# Designing a nanobody against a cupin barrel protein

The target is the Cupin 2 conserved barrel domain-containing protein from Bradyrhizobium sp. C9.

Target sequence: MLRCADCDRSFTGEGGCGARCTEPRQQKRGNLTGMNMEIVTSISELKPGDTSTLHIHHGDESYYFLEGGTVELPDGRQVPIPTGTIGLNVRDTPHGAYKVVGDKTIKLLTVHIVDKGKPLYDTPK

Starting nanobody, numbered sequentially: QVQLVESGGGLVQAGGSLRLSCAASGSISSILNMGWYRQAPGKQRELVAAIVSGVIILYADSVKGRFTLSRDNAKNTVYLQMNSLKPEDTAVYYCNVLGFTQYWGQGTQVTVSS

All structures and outcomes here are computed predictions, not measurements.

## CDR2 and the neighbouring loops

Q: In the binder's CDR2 loop, S53 rests against target P74 and hydrogen-bonds to the backbone of target G96 and A97. Is S53->G harmful or helpful to the complex?

A: Very harmful, the prediction says. No reliable pose emerges, perhaps because this design depends on the serine's hydrogen bonds.

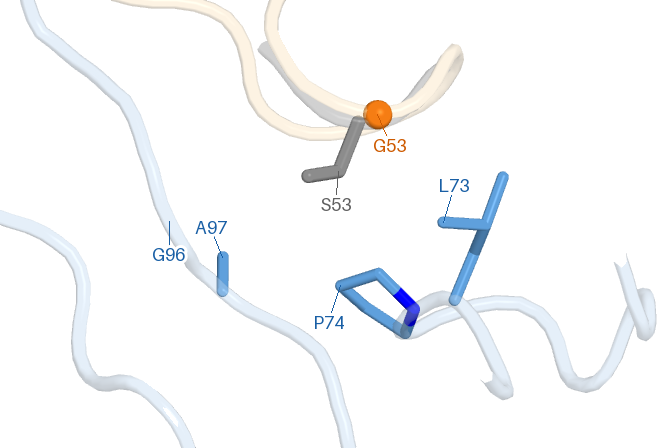
Binder S53->G, with the old side chain gray, the new residue orange, and target P74, G96 and A97 blue. In every panel, a dashed line is a polar contact in that particular model; the text goes by what most predictions agree on, which may be fewer bonds.

Q: Binder V55 touches target P74 and D75, while binder S30 (CDR1) and Q102 (CDR3) make no lasting contact. Are S30->Y, V55->T and Q102->P likely to make the binder stickier?

A: No, likely unchanged, so the starting design stays. T55 touches only target D75, Y30 and P102 find no steady partner, and binder S29 loses its backbone hydrogen bond to target R77.

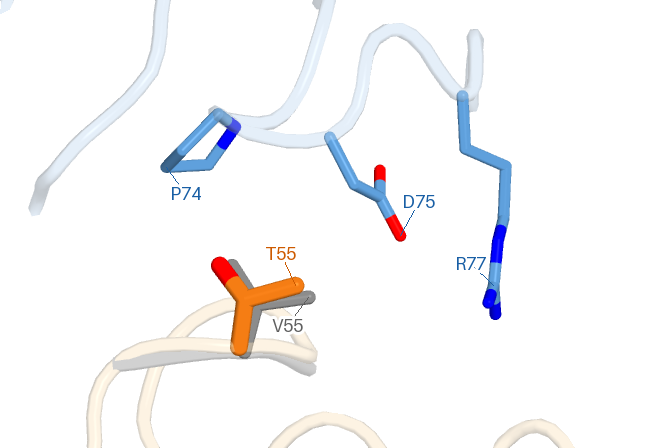
Binder V55->T beside target P74, D75 and R77.

Q: If you tried S30->Y and Q102->P at those idle positions, plus S53->G beside target P74, what would you anticipate?

A: A steep predicted decline, with no dependable pose. S53->G alone does the same, making it the likely cause.

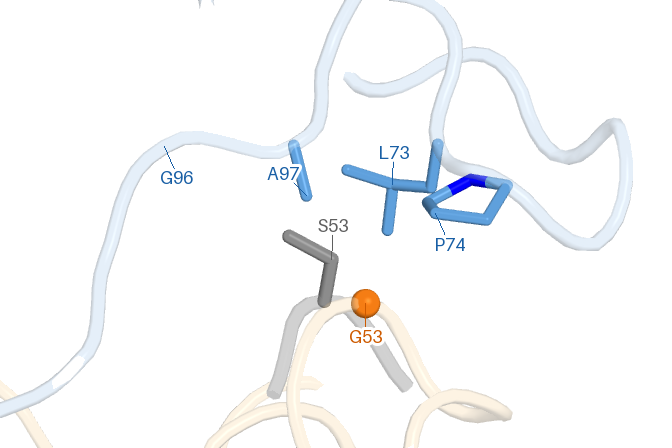
Binder S53->G near target P74, G96 and A97.

Q: Binder L98, in CDR3, grazes target T93 and P94. Does L98->K, together with S30->Y and V55->T, compromise recognition?

A: No, predicted recognition improves, and this candidate becomes the best design so far. The pose shifts: Y30 lies against target V79 and P80, T55 touches target D75, and K98 hydrogen-bonds to target N89. Binder N33, Y37 and F100 gain contacts with target P94, T93 and Y63 respectively, while binder S29, L47 and V52 lose some. Lysine's long, polar side chain may encourage the shift, but the similar earlier candidate also carries Q102->P, so the credit is uncertain.

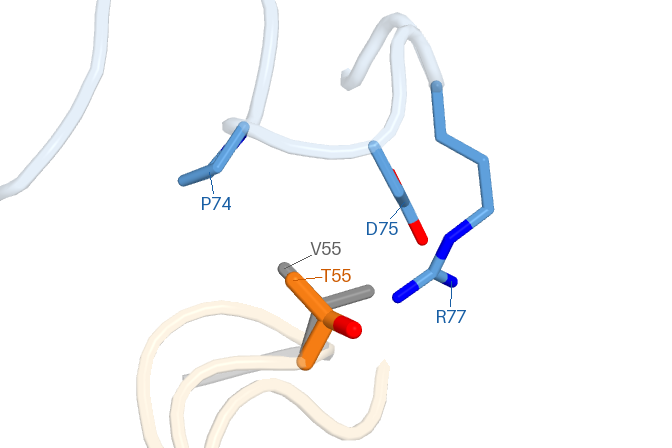
Binder V55->T with target P74, D75 and R77.

## Around CDR3 and CDR1

Q: Binder F100 nestles against target V79, I81 and T85, its backbone hydrogen-bonding to target Y63 and L88. Binder S53 bonds to target G96, and binder G54 skims target D75 and R77. Say we engineer in S53->R, G54->Y and F100->I. Gain, loss, or no real change?

A: A large predicted loss, with no convincing pose. Crowding in CDR2 and removal of the aromatic ring could both contribute.

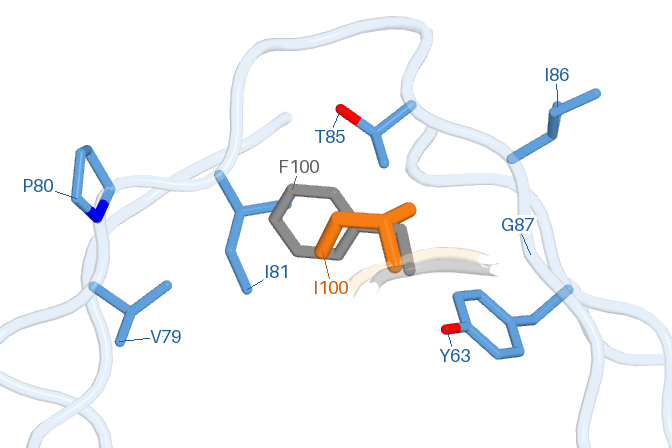
Binder F100->I, overlaid on the earlier pose, near target V79, I81 and T85.

Q: Does F100->W alone, on that largely hydrophobic patch, make the association less stable?

A: Yes, far less stable in the model. Tryptophan keeps phenylalanine's contacts and also leans on target Y63, so the contacts do not explain the drop.

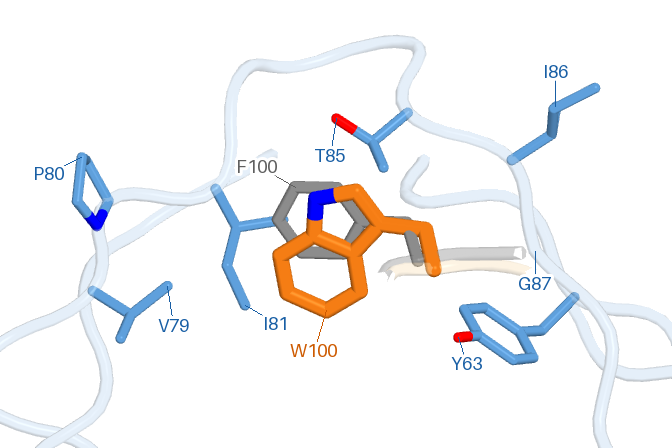
Binder F100->W among target Y63, V79, I81 and T85.

Q: Binder N33, in CDR1, hydrogen-bonds to the backbone of target P94. Is N33->F harmful or helpful?

A: It is predicted to be very harmful, leaving the binder's placement uncertain. Phenylalanine's side chain cannot donate that bond and may be too bulky.

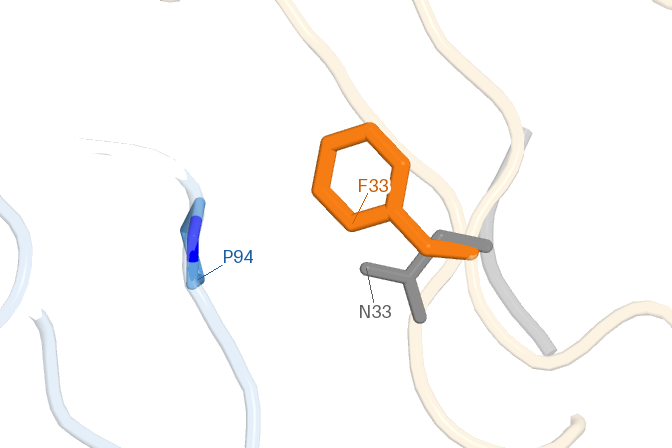
Binder N33->F, overlaid on the earlier pose, beside target P94.

Q: Binder Y30, T55 and K98 contact target V79 and P80, D75, and N89 respectively. Are Y30->S, T55->V and K98->P likely to make the binder stickier?

A: No, likely less sticky. S30 sits idle, V55 regains target P74, and P98 touches target T93. Although the framework gains contacts, hydrogen bonds to target N89, P94 and L88 disappear, which may matter alongside the lost tyrosine packing.

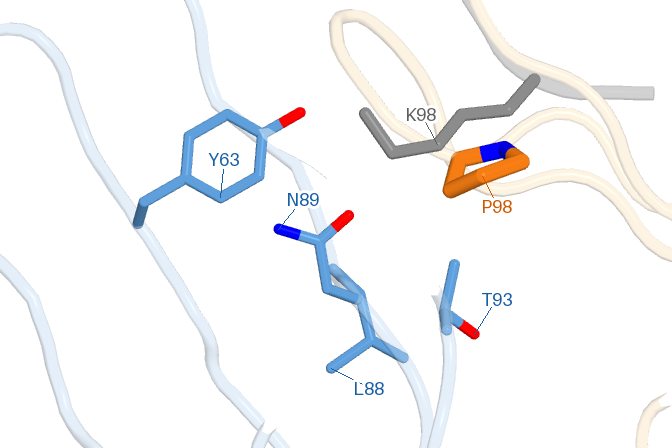
Binder K98->P near target Y63, N89 and T93.

## The hydrophobic flank of CDR2

Q: Binder L58 sits against target L54, P94 and P124. If you tried L58->V, with Y30->K beside target V79 and S53->G beside target G96, what would you anticipate?

A: A sharp decline in predicted binding, with no settled pose. Shorter valine and charged lysine may weaken two hydrophobic contacts, though this candidate cannot separate the three replacements.

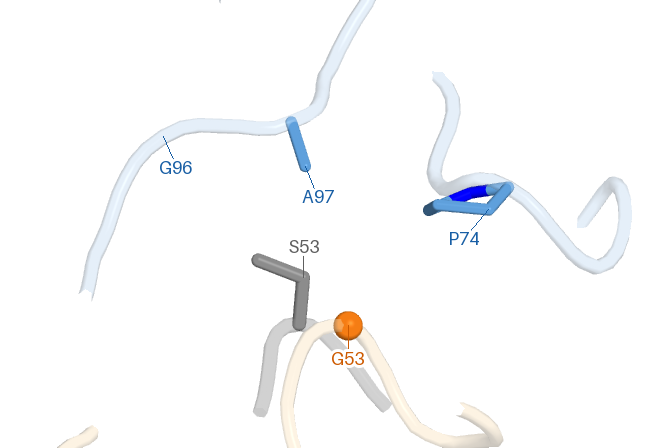
Binder S53->G, overlaid on the earlier pose, near target P74, G96 and A97.

Q: Binder G54 lies near target R77, while binder L58 and F100 each cover a hydrophobic patch. Do G54->K, L58->F and F100->G compromise recognition?

A: Yes, predicted recognition suffers badly, and no pose is trustworthy. Stripping away the F100 ring is a plausible cause, as is added bulk in CDR2.

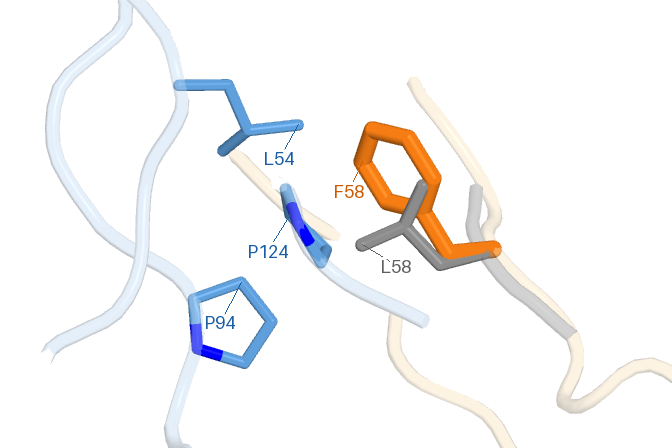
Binder L58->F, overlaid on the earlier pose, near target L54, P94 and P124.

Q: Binder V52 presses against target L54 and P94. Say we introduce V52->N. Gain, loss, or no real change?

A: A heavy predicted loss, without a reliable pose. A polar amide probably suits these nonpolar side chains poorly.

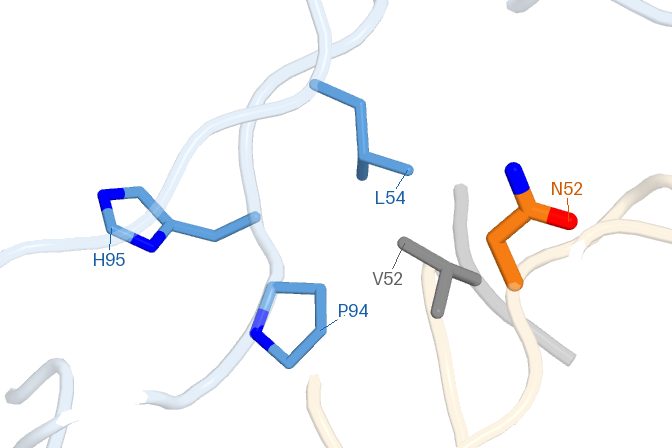
Binder V52->N beside target L54, P94 and H95.

Q: Binder I56 touches target P74, binder G99 brushes target Y63, and binder F100 covers target V79, I81 and T85. Do I56->F, G99->M and F100->I make the association less stable?

A: Yes, modelled stability falls. F56 adds contacts with target L54 and A97, but M99 finds no steady partner and I100 loses target V79 and I81. Isoleucine may be too short to span that patch.

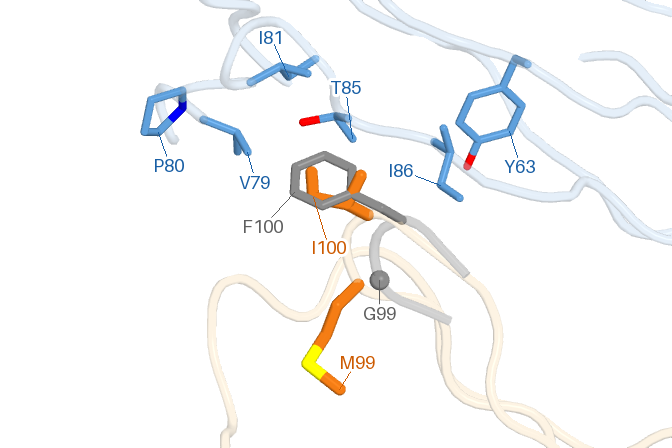
Binder F100->I and G99->M near target Y63, V79, I81 and T85.

## The CDR2 tip and the CDR3 edge

Q: Binder Q102 touches target V90 and hydrogen-bonds to target L88 and T93. Binder K98 bonds to target N89, and binder G54 makes only glancing contact. Is combining G54->Q, K98->H and Q102->N harmful or helpful?

A: Very harmful, by prediction. Q54 meets target L73 and R77, while H98 and N102 both bond to the backbone of target L88. These contacts may not offset the lost hydrogen bonds, including those from binder N33 to target P94 and binder F100 to target L88.

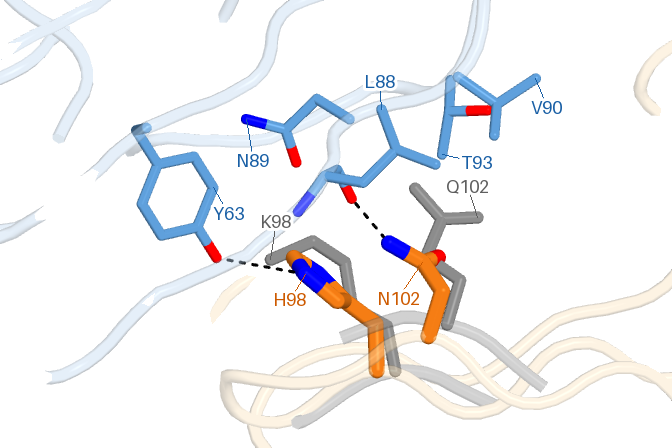
Binder Q102->N and K98->H near target L88, N89, V90 and T93.

Q: In the best design so far, binder S53 bonds only to the backbone of target G96. Is S53->G alone likely to make this binder stickier?

A: Yes, likely stickier, and the replacement is carried forward. G53 forms a backbone-to-backbone hydrogen bond with target D75. Binder I31 and K98 gain bonds to target R77 and Y63, while binder V52 leaves target P94.

The same replacement hurts the starting design, where serine makes more contacts. In the shifted pose there may be less to lose, and glycine's flexibility may let the backbone reach a new partner. This also points to Y30->K or L58->V as the trouble in their earlier combination with S53->G.

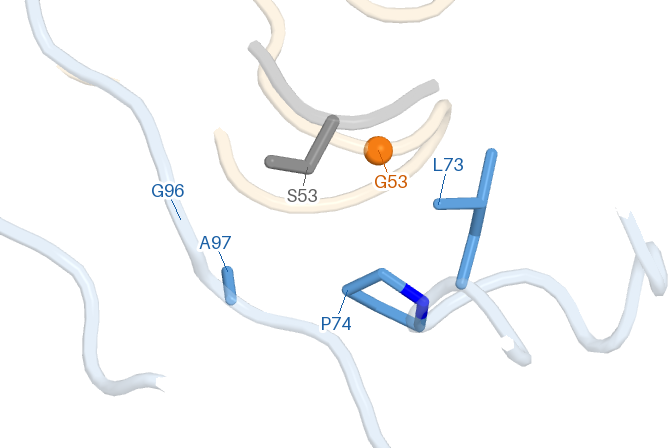
Binder S53->G with target L73, P74, G96 and A97.

Q: Binder G54 still skims target D75 and R77, while binder I56 and Q102 touch target P74 and V90 respectively. If you tried G54->L, I56->V and Q102->I, what would you anticipate?

A: A major predicted decline, with no clear pose. The turn may need glycine at position 54, although that replacement is not tested alone.

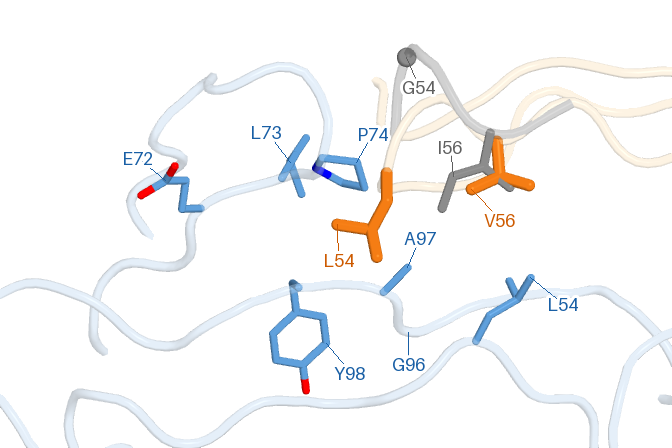
Binder G54->L and I56->V, overlaid on the earlier pose, near target L73, P74 and A97.

Q: Binder G53 bonds to target D75, with binder G54 alongside, and binder L58 covers target L54, P94 and P124. Do G53->L, G54->A and L58->M compromise recognition?

A: Yes, severely in the model, which cannot place the binder with confidence. Losing both glycines may restrict the turn, and methionine may fit differently from leucine.

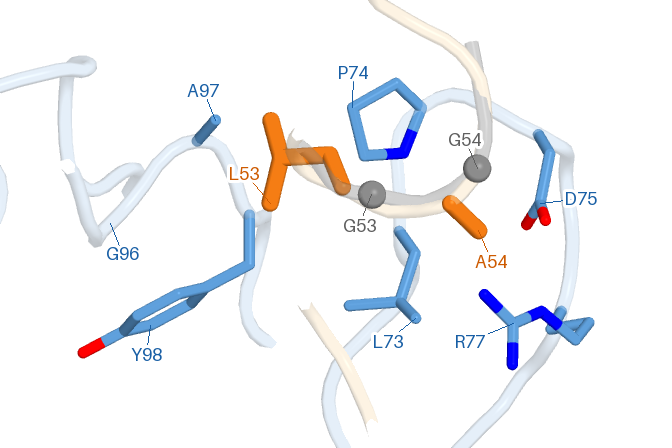
Binder G53->L and G54->A, overlaid on the earlier pose, near target P74, D75 and R77.

Q: Binder T55 rests against target D75. Say we make T55->I. Gain, loss, or no real change?

A: A large predicted loss, with no dependable pose. Valine is tolerated here in earlier designs, so isoleucine's extra bulk may matter as well as the missing hydroxyl beside a charged aspartate.

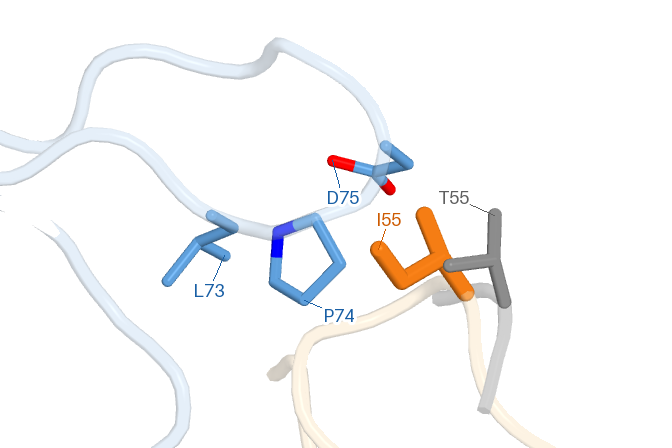
Binder T55->I, overlaid on the earlier pose, near target L73, P74 and D75.

## What this target wants from a binder

The best design overall carries S30->Y, S53->G, V55->T and L98->K, and its predicted interface is confident and far better than the starting one.

Final sequence: QVQLVESGGGLVQAGGSLRLSCAASGSISYILNMGWYRQAPGKQRELVAAIVGGTIILYADSVKGRFTLSRDNAKNTVYLQMNSLKPEDTAVYYCNVKGFTQYWGQGTQVTVSS

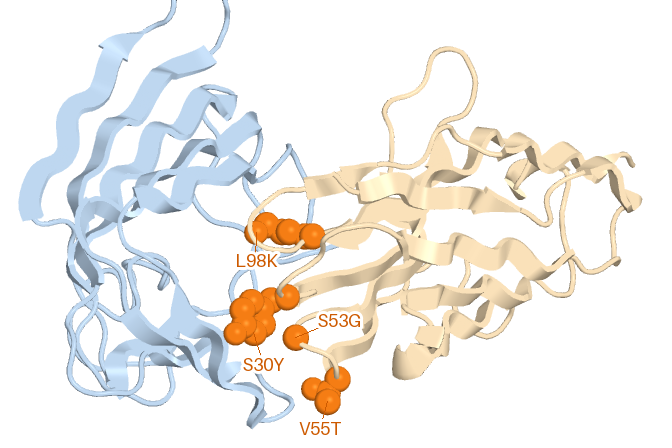
The final complex, with the target pale blue, the binder pale orange and the changed side chains as orange spheres.

The predictions favor well-fitted cover for the target's nonpolar patches. Binder Y30 and F100 supply aromatic rings around target V79, P80 and I81. Binder V52, I56 and L58 supply aliphatic side chains for target L54, P74, P94 and P124. Binder Y37, Q102 and W104 line target V90 and T93.

They also favor hydrogen-bond donors at binder N33 and K98, facing target P94 and Y63, and a compact G53, G54 and T55 turn beside target D75. Glycine at position 53 helps only with the other three retained replacements present, so a replacement is worth retesting when the pose changes.

The clearest things to avoid are N33->F, V52->N, T55->I and F100->W, each predicted to be very damaging alone. Every candidate that replaces binder G54 or L58 also fares poorly, though always alongside other changes. Extra contacts do not by themselves promise better predicted binding.